Student: How does a small helical binder cover a patch of greasy side chains bordered by charged ones? The target is RNA polymerase sigma-70 factor from Bacteroidota, possibly just one domain of it.

Target: MKAYKELCHLFFHPLYRTAFAFIRSKESAEEIVSDVFIKLWQMRARIAEIDNLRVYLYTVTKNLSLKYITRQYKNPVTSLDAIPFEINVAFGTPEELCISADIVKRIQAAINELPPKCRIILQLVKEDGLRYKEVAAILHISELTVRNQLAIAVKKLGQSLPAYLQSSINNLRLAHK

Starting minibinder: MSERERERERERLRERIFRHLARILMEIHKLLAPDPEADPEGYERSRRFYIRKAEELADIAAQ

A model of the two together, with the target as the first chain:
């Protein structure tokens, strides 16, 4: 019981982000994660026997998300457009938030311009800390594809984000003159 | 207010702004840095780069 509650607390946000990447509906993504936890509860006596619980939970989340898309649209063209890049800026004075708002907006825009496969792989590796083998298993692709897609994402962001950051610095200097 | 008090108030403001910006720029670092296990030196260089940028922004904003 206590272990189950701790797993739910630990995995809610990562699994929500994964479901949202496919579904693009806040309410439906929450429903998917709820369904994942129901499946986990049904097998609760055997949780310790799962070799890689993280891979299991992400795989179930992806599969339920794809099933939802198929049922919802009857035309199963999957959209992998934007994955929310979540920077927590909820805390701060109005001045602090004003300084950071342009930077956050530029980061979000850059991530949203990534090809969808690159974007989900970047999230799983960089934000969620999954190993390449784990990502490959979850997405049912080769490790080479994971490495190549991650490299594309990092290259594209590396070409744009430092320049945007420098531009934000220069604009701040001009405003303080 | 004394000049010393003005300087201490400015330093407190700079530190608050720095902590806010450092938190945000560490998210960029996490996206772009190499794997810390495979390239620990590259990971540390990336971390220091974004910390220095947060310091630069905080210095400007606290002026």
């Amino acid at each position: 019981m206590k272990a189950y509650k701790e797993l739910c607390h630990l995995f809610f946000h990562p699994l929500y982000r994964t479901a949202f990447a496919f579904i693009r509906s806040k309410e439906s993504a929450e429903e998917i994660v709820s369904d994942v936890f129901i499946k986990l509860w049904q097998m609760r006596a055997r949780i310790a026997e799962i070799d890689n619980l993280r891979v299991y939970l992400y795989t179930v989340t992806k599969n339920l998300s794809l099933k939802y898309i198929t049922r919802q649209y009857k035309n199963p063209v999957t959209s992998l457009d934007a994955i929310p890049f979540e920077i927590n800026v909820a805390f701060g004075t109005p001045e602090e938030l004003c300084i950071s708002a342009d930077i956050v907006k530029r980061i979000q825009a850059a991530i949203n311009e990534l090809p969808p496969k690159c974007r989900i792989i970047l999230q799983l590796v960089k934000e969620d800390g999954l190993r390449y083998k784990e990502v490959a298993a979850i997405l049912h692709i080769s490790e080479l594809t994971v490495r190549n897609q991650l490299a594309i994402a990092v290259k594209k962001l590396g070409q744009s984000l430092p320049a945007y950051l420098q531009s934000s610095i220069n604009n701040l200097r001009l405003a303080h003159k | 207010m004394s000049e010393r008090e003005r300087e201490r108030e400015r330093e407190r403001l700079r530190e608050r702004i720095f902590r806010h910006l450092a938190r945000i720029l560490m998210e960029i670092h996490k996206l772009l840095a190499p794997d810390p296990e495979a390239d620990p030196e590259g990971y540390e260089r990336s971390r220091r780069f974004y910390i220095r940028k947060a310091e630069e922004l905080a210095d400007i904003a606290a002026q």

Tutor: Burying nonpolar surface releases water, but shapes must match, and buried polar groups need partners. All structures and binding effects here are predicted, not measured. Each round is compared with the parent, the best design so far. Residues we discuss up to position 63 are the binder's; higher numbers are the target's.

Student: What does L57I do in the binder's second helix?

Tutor: Computed binding is about unchanged, so the parent stays. Leucine rests against the target's I169, and isoleucine keeps that contact while adding L172. Either shape seems to suit this nonpolar spot.

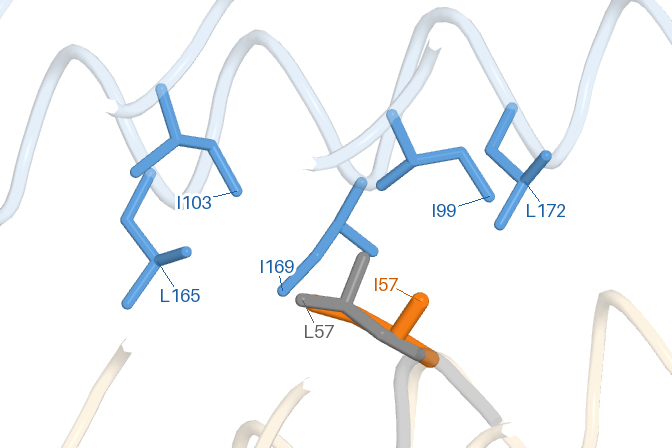
L57I near I169 and L172, with the old side chain gray, the new one orange and target residues blue. Only one of the repeated predictions is pictured each time, with dashes for its possible hydrogen bonds; the text goes by what most predictions agree on, which may be fewer bonds.

Student: And L31F, in the first helix?

Tutor: Computed binding goes down. Leucine lies against the target's F85 and L122, whereas the phenylalanine variant cannot be placed reliably. The rigid ring may fit poorly, though there are no dependable contacts to show it.

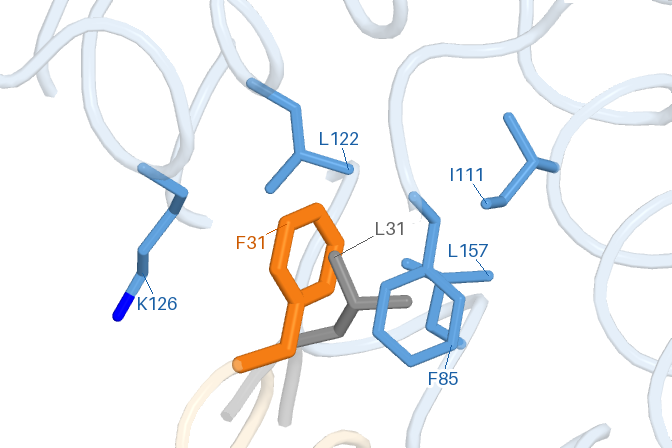
L31F with target residues F85, L122 and L157.

Student: What about I28M, a turn earlier?

Tutor: It is computed to be favorable and becomes the parent. Isoleucine touches the target's I107 and L161; methionine keeps both and reaches L165. Its longer, flexible chain probably follows this hydrophobic surface better. The binder's E27 also now lies near the like-charged E127.

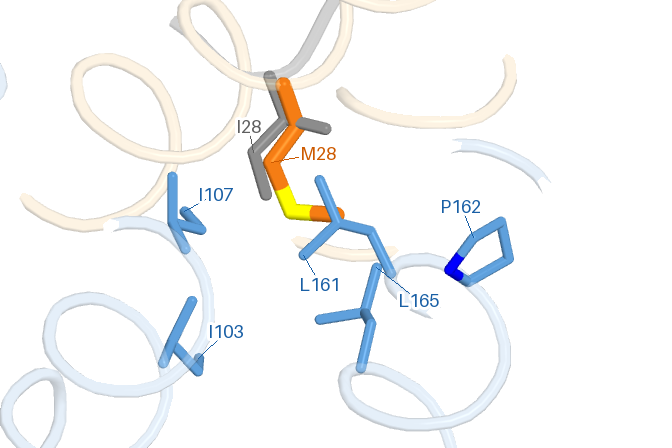
I28M among target residues I107, L161 and L165.

Student: How does L31N fare?

Tutor: Computed binding goes down sharply. In this parent, leucine nestles among the target's I111, L122 and L157, and with asparagine no trustworthy binding arrangement emerges. An amide there would presumably give up water without finding hydrogen-bond partners.

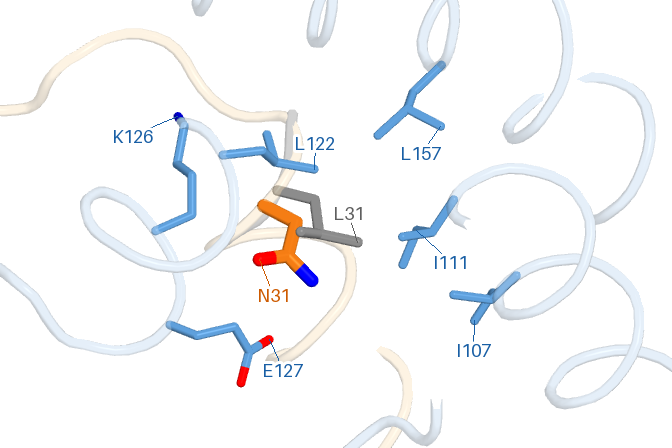
L31N laid onto the parent's pose, near I111, L122 and L157.

Student: What happens with E27Y, also in the first helix?

Tutor: Computed binding goes up, and Y27 is carried forward. Glutamate put a negative charge beside the target's E127. Tyrosine hydrogen-bonds to that residue instead, and lies against I87, V89, I107 and I111. Relieved repulsion and added burial probably both contribute.

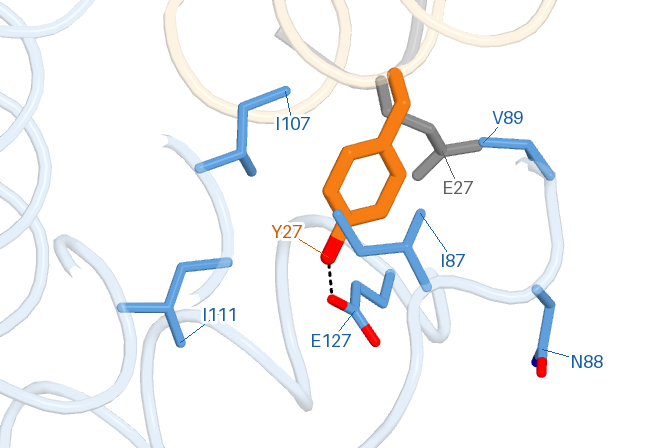
E27Y with target residues I87, V89, I107, I111 and E127.

Student: And M28W, next door?

Tutor: That is computed to be strongly unfavorable. Tryptophan retains methionine's partners and adds the target's I103, but the binder's H20 and R23 lose hydrogen bonds to the F91 backbone, and Y27 leaves I111. The bulky ring may disturb how the helix sits.

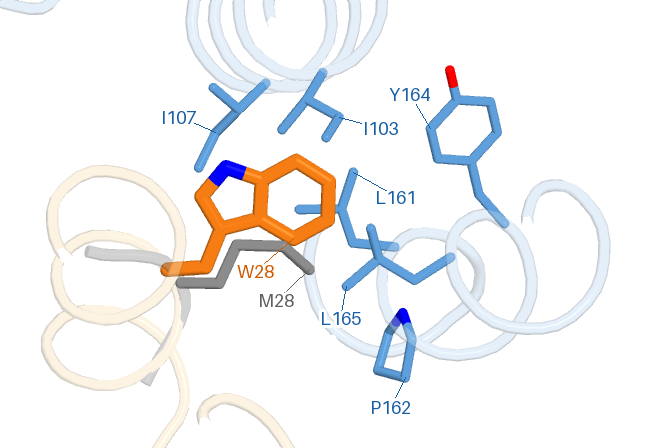
M28W near target residues I103, I107, L161 and L165.

Student: What does L31Q give?

Tutor: Computed binding goes down steeply. Glutamine abandons leucine's contacts with L122 and L157, only grazing the target's V89, A90 and K126. The binder shifts, losing hydrogen bonds to the F91 and E96 backbones. As with asparagine, polarity seems the likely problem.

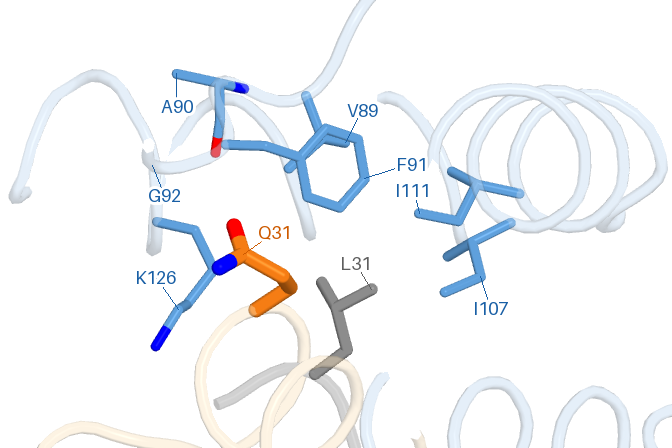
L31Q with target residues V89, A90 and K126.

Student: Suppose M28L comes with Q63E, at the binder's tail?

Tutor: Together they are computed to be unfavorable. Leucine keeps I107 and L161 but misses L165, while position 63 only brushes the target's H176 before and after. Shorter reach at 28 is a plausible cause, but neither mutation is isolated.

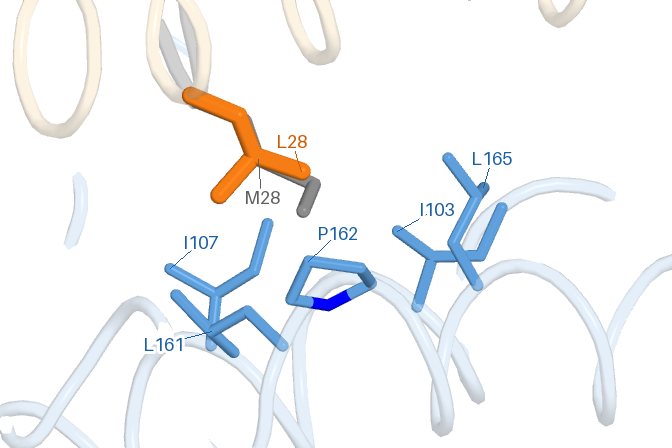
M28L near target residues I107, L161 and L165.

Student: What about K53F, in the second helix?

Tutor: Computed binding goes down. Lysine lies along the target's L165 and I169 and hydrogen-bonds to Q166. Phenylalanine touches the same residues but cannot make that bond. Lysine's nonpolar stem and polar tip apparently suit this mixed surface.

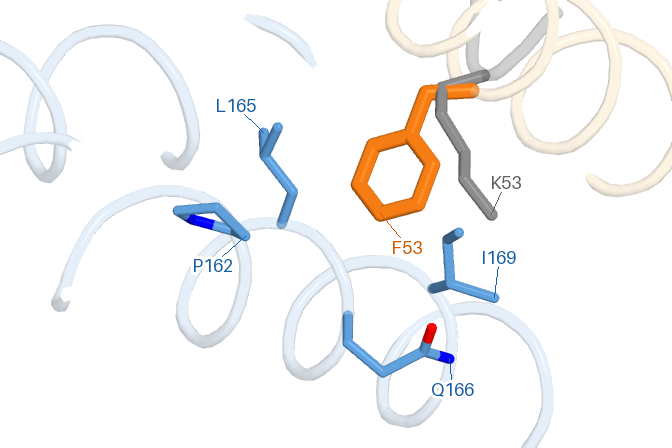
K53F with target residues L165, Q166 and I169.

Student: And Y50Q, on the same helix?

Tutor: It is computed to be unfavorable. Tyrosine covers the target's L165, whereas glutamine finds no lasting contact, and the binder's L25 loses L165 too. The ring may help hold a hydrophobic cluster together.

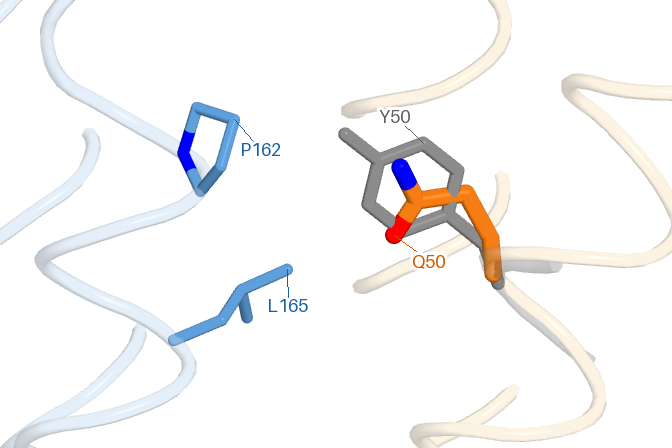
Y50Q beside target residues P162 and L165.

Student: How does E56F, further along, compare?

Tutor: Against the parent, computed binding goes down. Glutamate touches the target's I169 and forms a salt bridge with R173. Phenylalanine touches both without the charge pairing, and the binder's I60 loses H176. Packing apparently cannot replace those interactions.

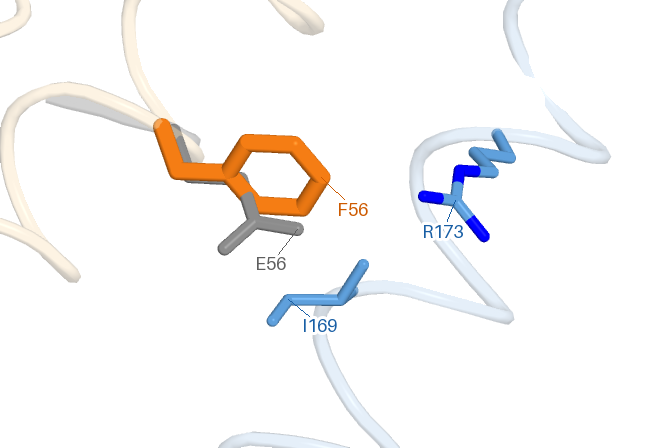
E56F with target residues I169 and R173.

Student: What does I60A do near that helix's end?

Tutor: It is computed to be roughly neutral, so I60 stays. Isoleucine packs against the target's L172, R173 and H176. Alanine keeps L172 and the backbone hydrogen bond to H176, suggesting that bulk matters little here.

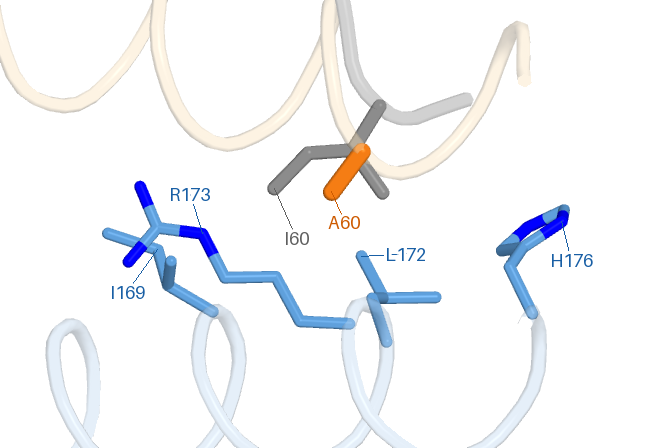
I60A near target residues L172, R173 and H176.

Student: Back in the first helix, what about L31V?

Tutor: Computed binding goes down. Valine holds on to the target's L122 and makes a backbone hydrogen bond to K126, but loses L157. It is probably too short, so being nonpolar seems insufficient at this position.

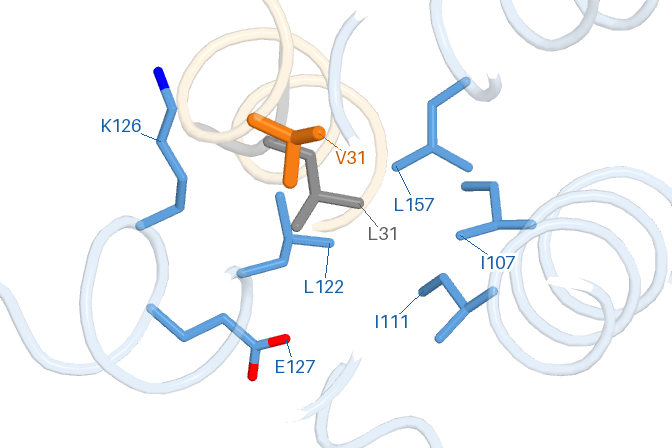
L31V with target residues L122, K126 and L157.

Student: And the same swap one position along, L32V?

Tutor: Computed binding holds about level, and the parent is kept. Leucine touches the target's L157 and P162; valine touches L157 and G158. This position seems less particular about size than its neighbor.

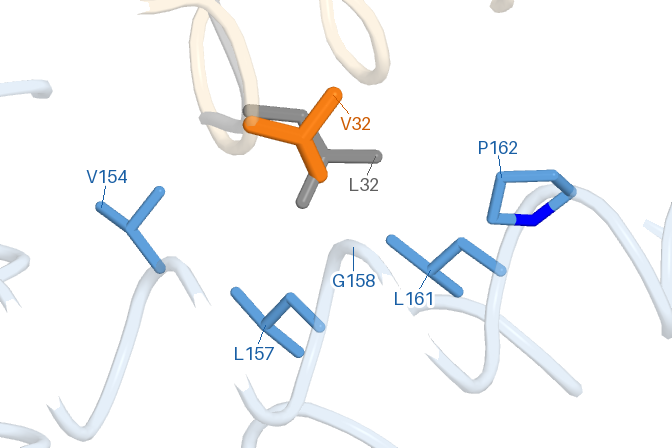
L32V near target residues L157, G158 and P162.

Student: What comes of R23L, earlier in that helix?

Tutor: It too is computed to be about neutral, and is not adopted. Arginine rests on the target's F91 and hydrogen-bonds to its backbone, while leucine merely skims I87. The binder's I24 gains S100 and I103, which may offset the losses.

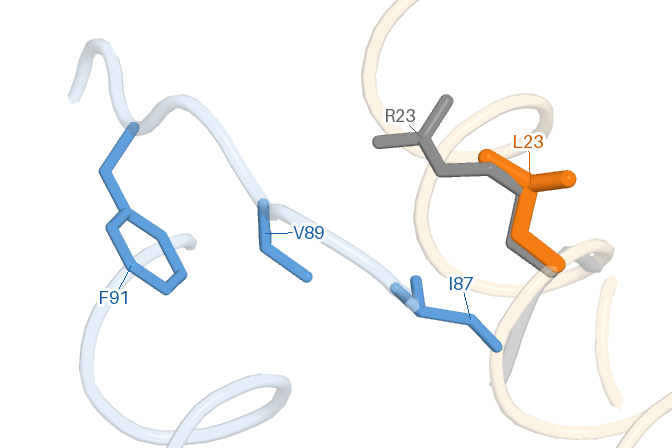
R23L with target residues I87, V89 and F91.

Student: How about L32S with Y50R, one in each helix?

Tutor: The pair is computed to be very unfavorable. Leucine covered the target's L157 and P162, and tyrosine covered L165; now no reliable complex is predicted. Putting polar groups against both nonpolar patches is the likely cause, though the blame cannot be divided.

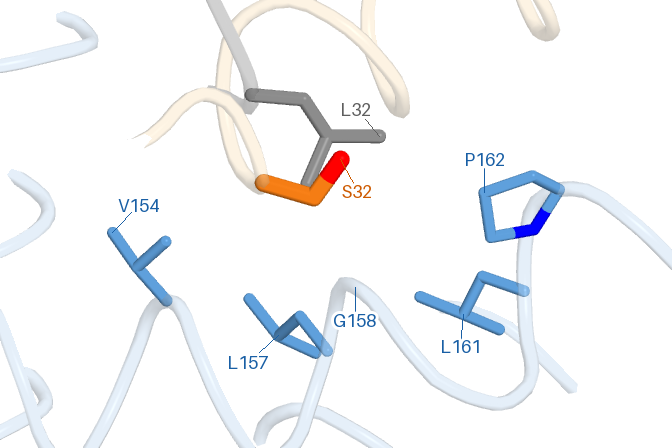
L32S near target residues L157, G158 and P162.

Student: And M28I with L31W, both in the first helix?

Tutor: Computed binding goes down a long way. Isoleucine trades the target's L165 for I103. Tryptophan keeps L122 and L157 and adds I111, K126 and E127, but the binder shifts and its H20 loses hydrogen bonds. Crowding at 31 is plausible, although isoleucine at 28 already trailed methionine alone.

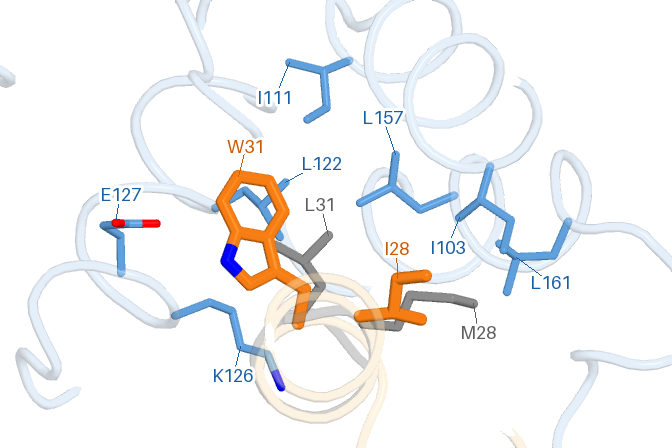
M28I and L31W with target residues I103, I111, L122, K126 and L157.

Student: What do L13E and R23P do in that helix?

Tutor: Computed binding goes up, and both enter the parent. Position 13 has no persistent target contact either way. Proline loses arginine's hydrogen bond and only grazes F91, while the binder's Y27 gains F91 and I24 gains S100 and I103. The R16 salt bridge to E96 disappears. Proline might reshape the helix, but the contacts do not clearly explain the gain, and neither mutation can be credited alone.

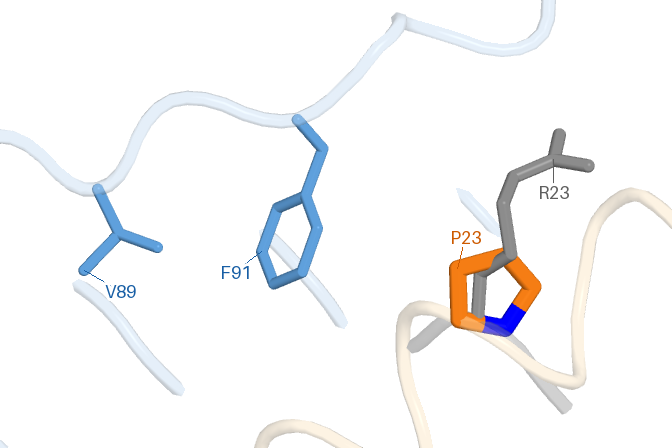
R23P beside target residues V89 and F91.

Student: Which design comes out best overall?

Tutor: That one, carrying L13E, R23P, E27Y and I28M. Its computed binding is far above the starting design's, and its interface is predicted with confidence.

Final design: MSERERERERERERERIFRHLAPILMYMHKLLAPDPEADPEGYERSRRFYIRKAEELADIAAQ

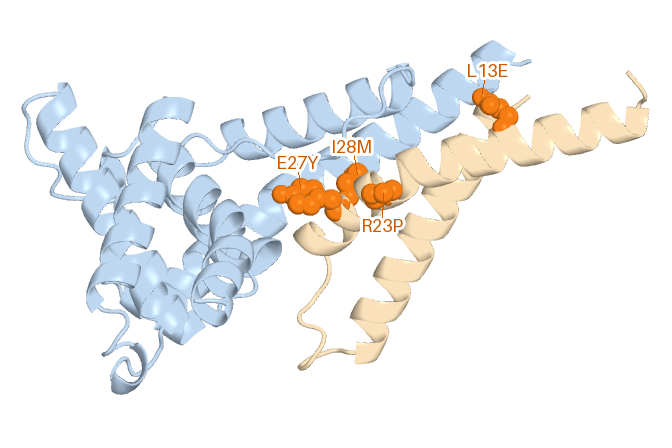
The whole final complex, with the target pale blue, the binder pale orange and side chains that differ from the start as orange spheres.

Student: So what does this target want from a binder?

Tutor: The predictions favor well-fitted nonpolar side chains along the first helix. Leucine at 31, against the target's L122 and L157, beats every alternative tried. Flexible methionine suits 28, spanning I107, L161 and L165. Tyrosine at 27 packs beside V89 and I107 while hydrogen-bonding to E127.

On the second helix, they favor an aromatic ring at 50 over L165, lysine at 53 to reach Q166, and glutamate at 56 to pair with R173. Positions 32, 57 and 60 tolerate the modest nonpolar swaps tried, and arginine at 23 appears dispensable.

They argue against a negative charge beside E127, polar or shortened side chains at 31, large rings at 28 or 31, and trading the polar partnerships at 53 and 56 for hydrophobic bulk.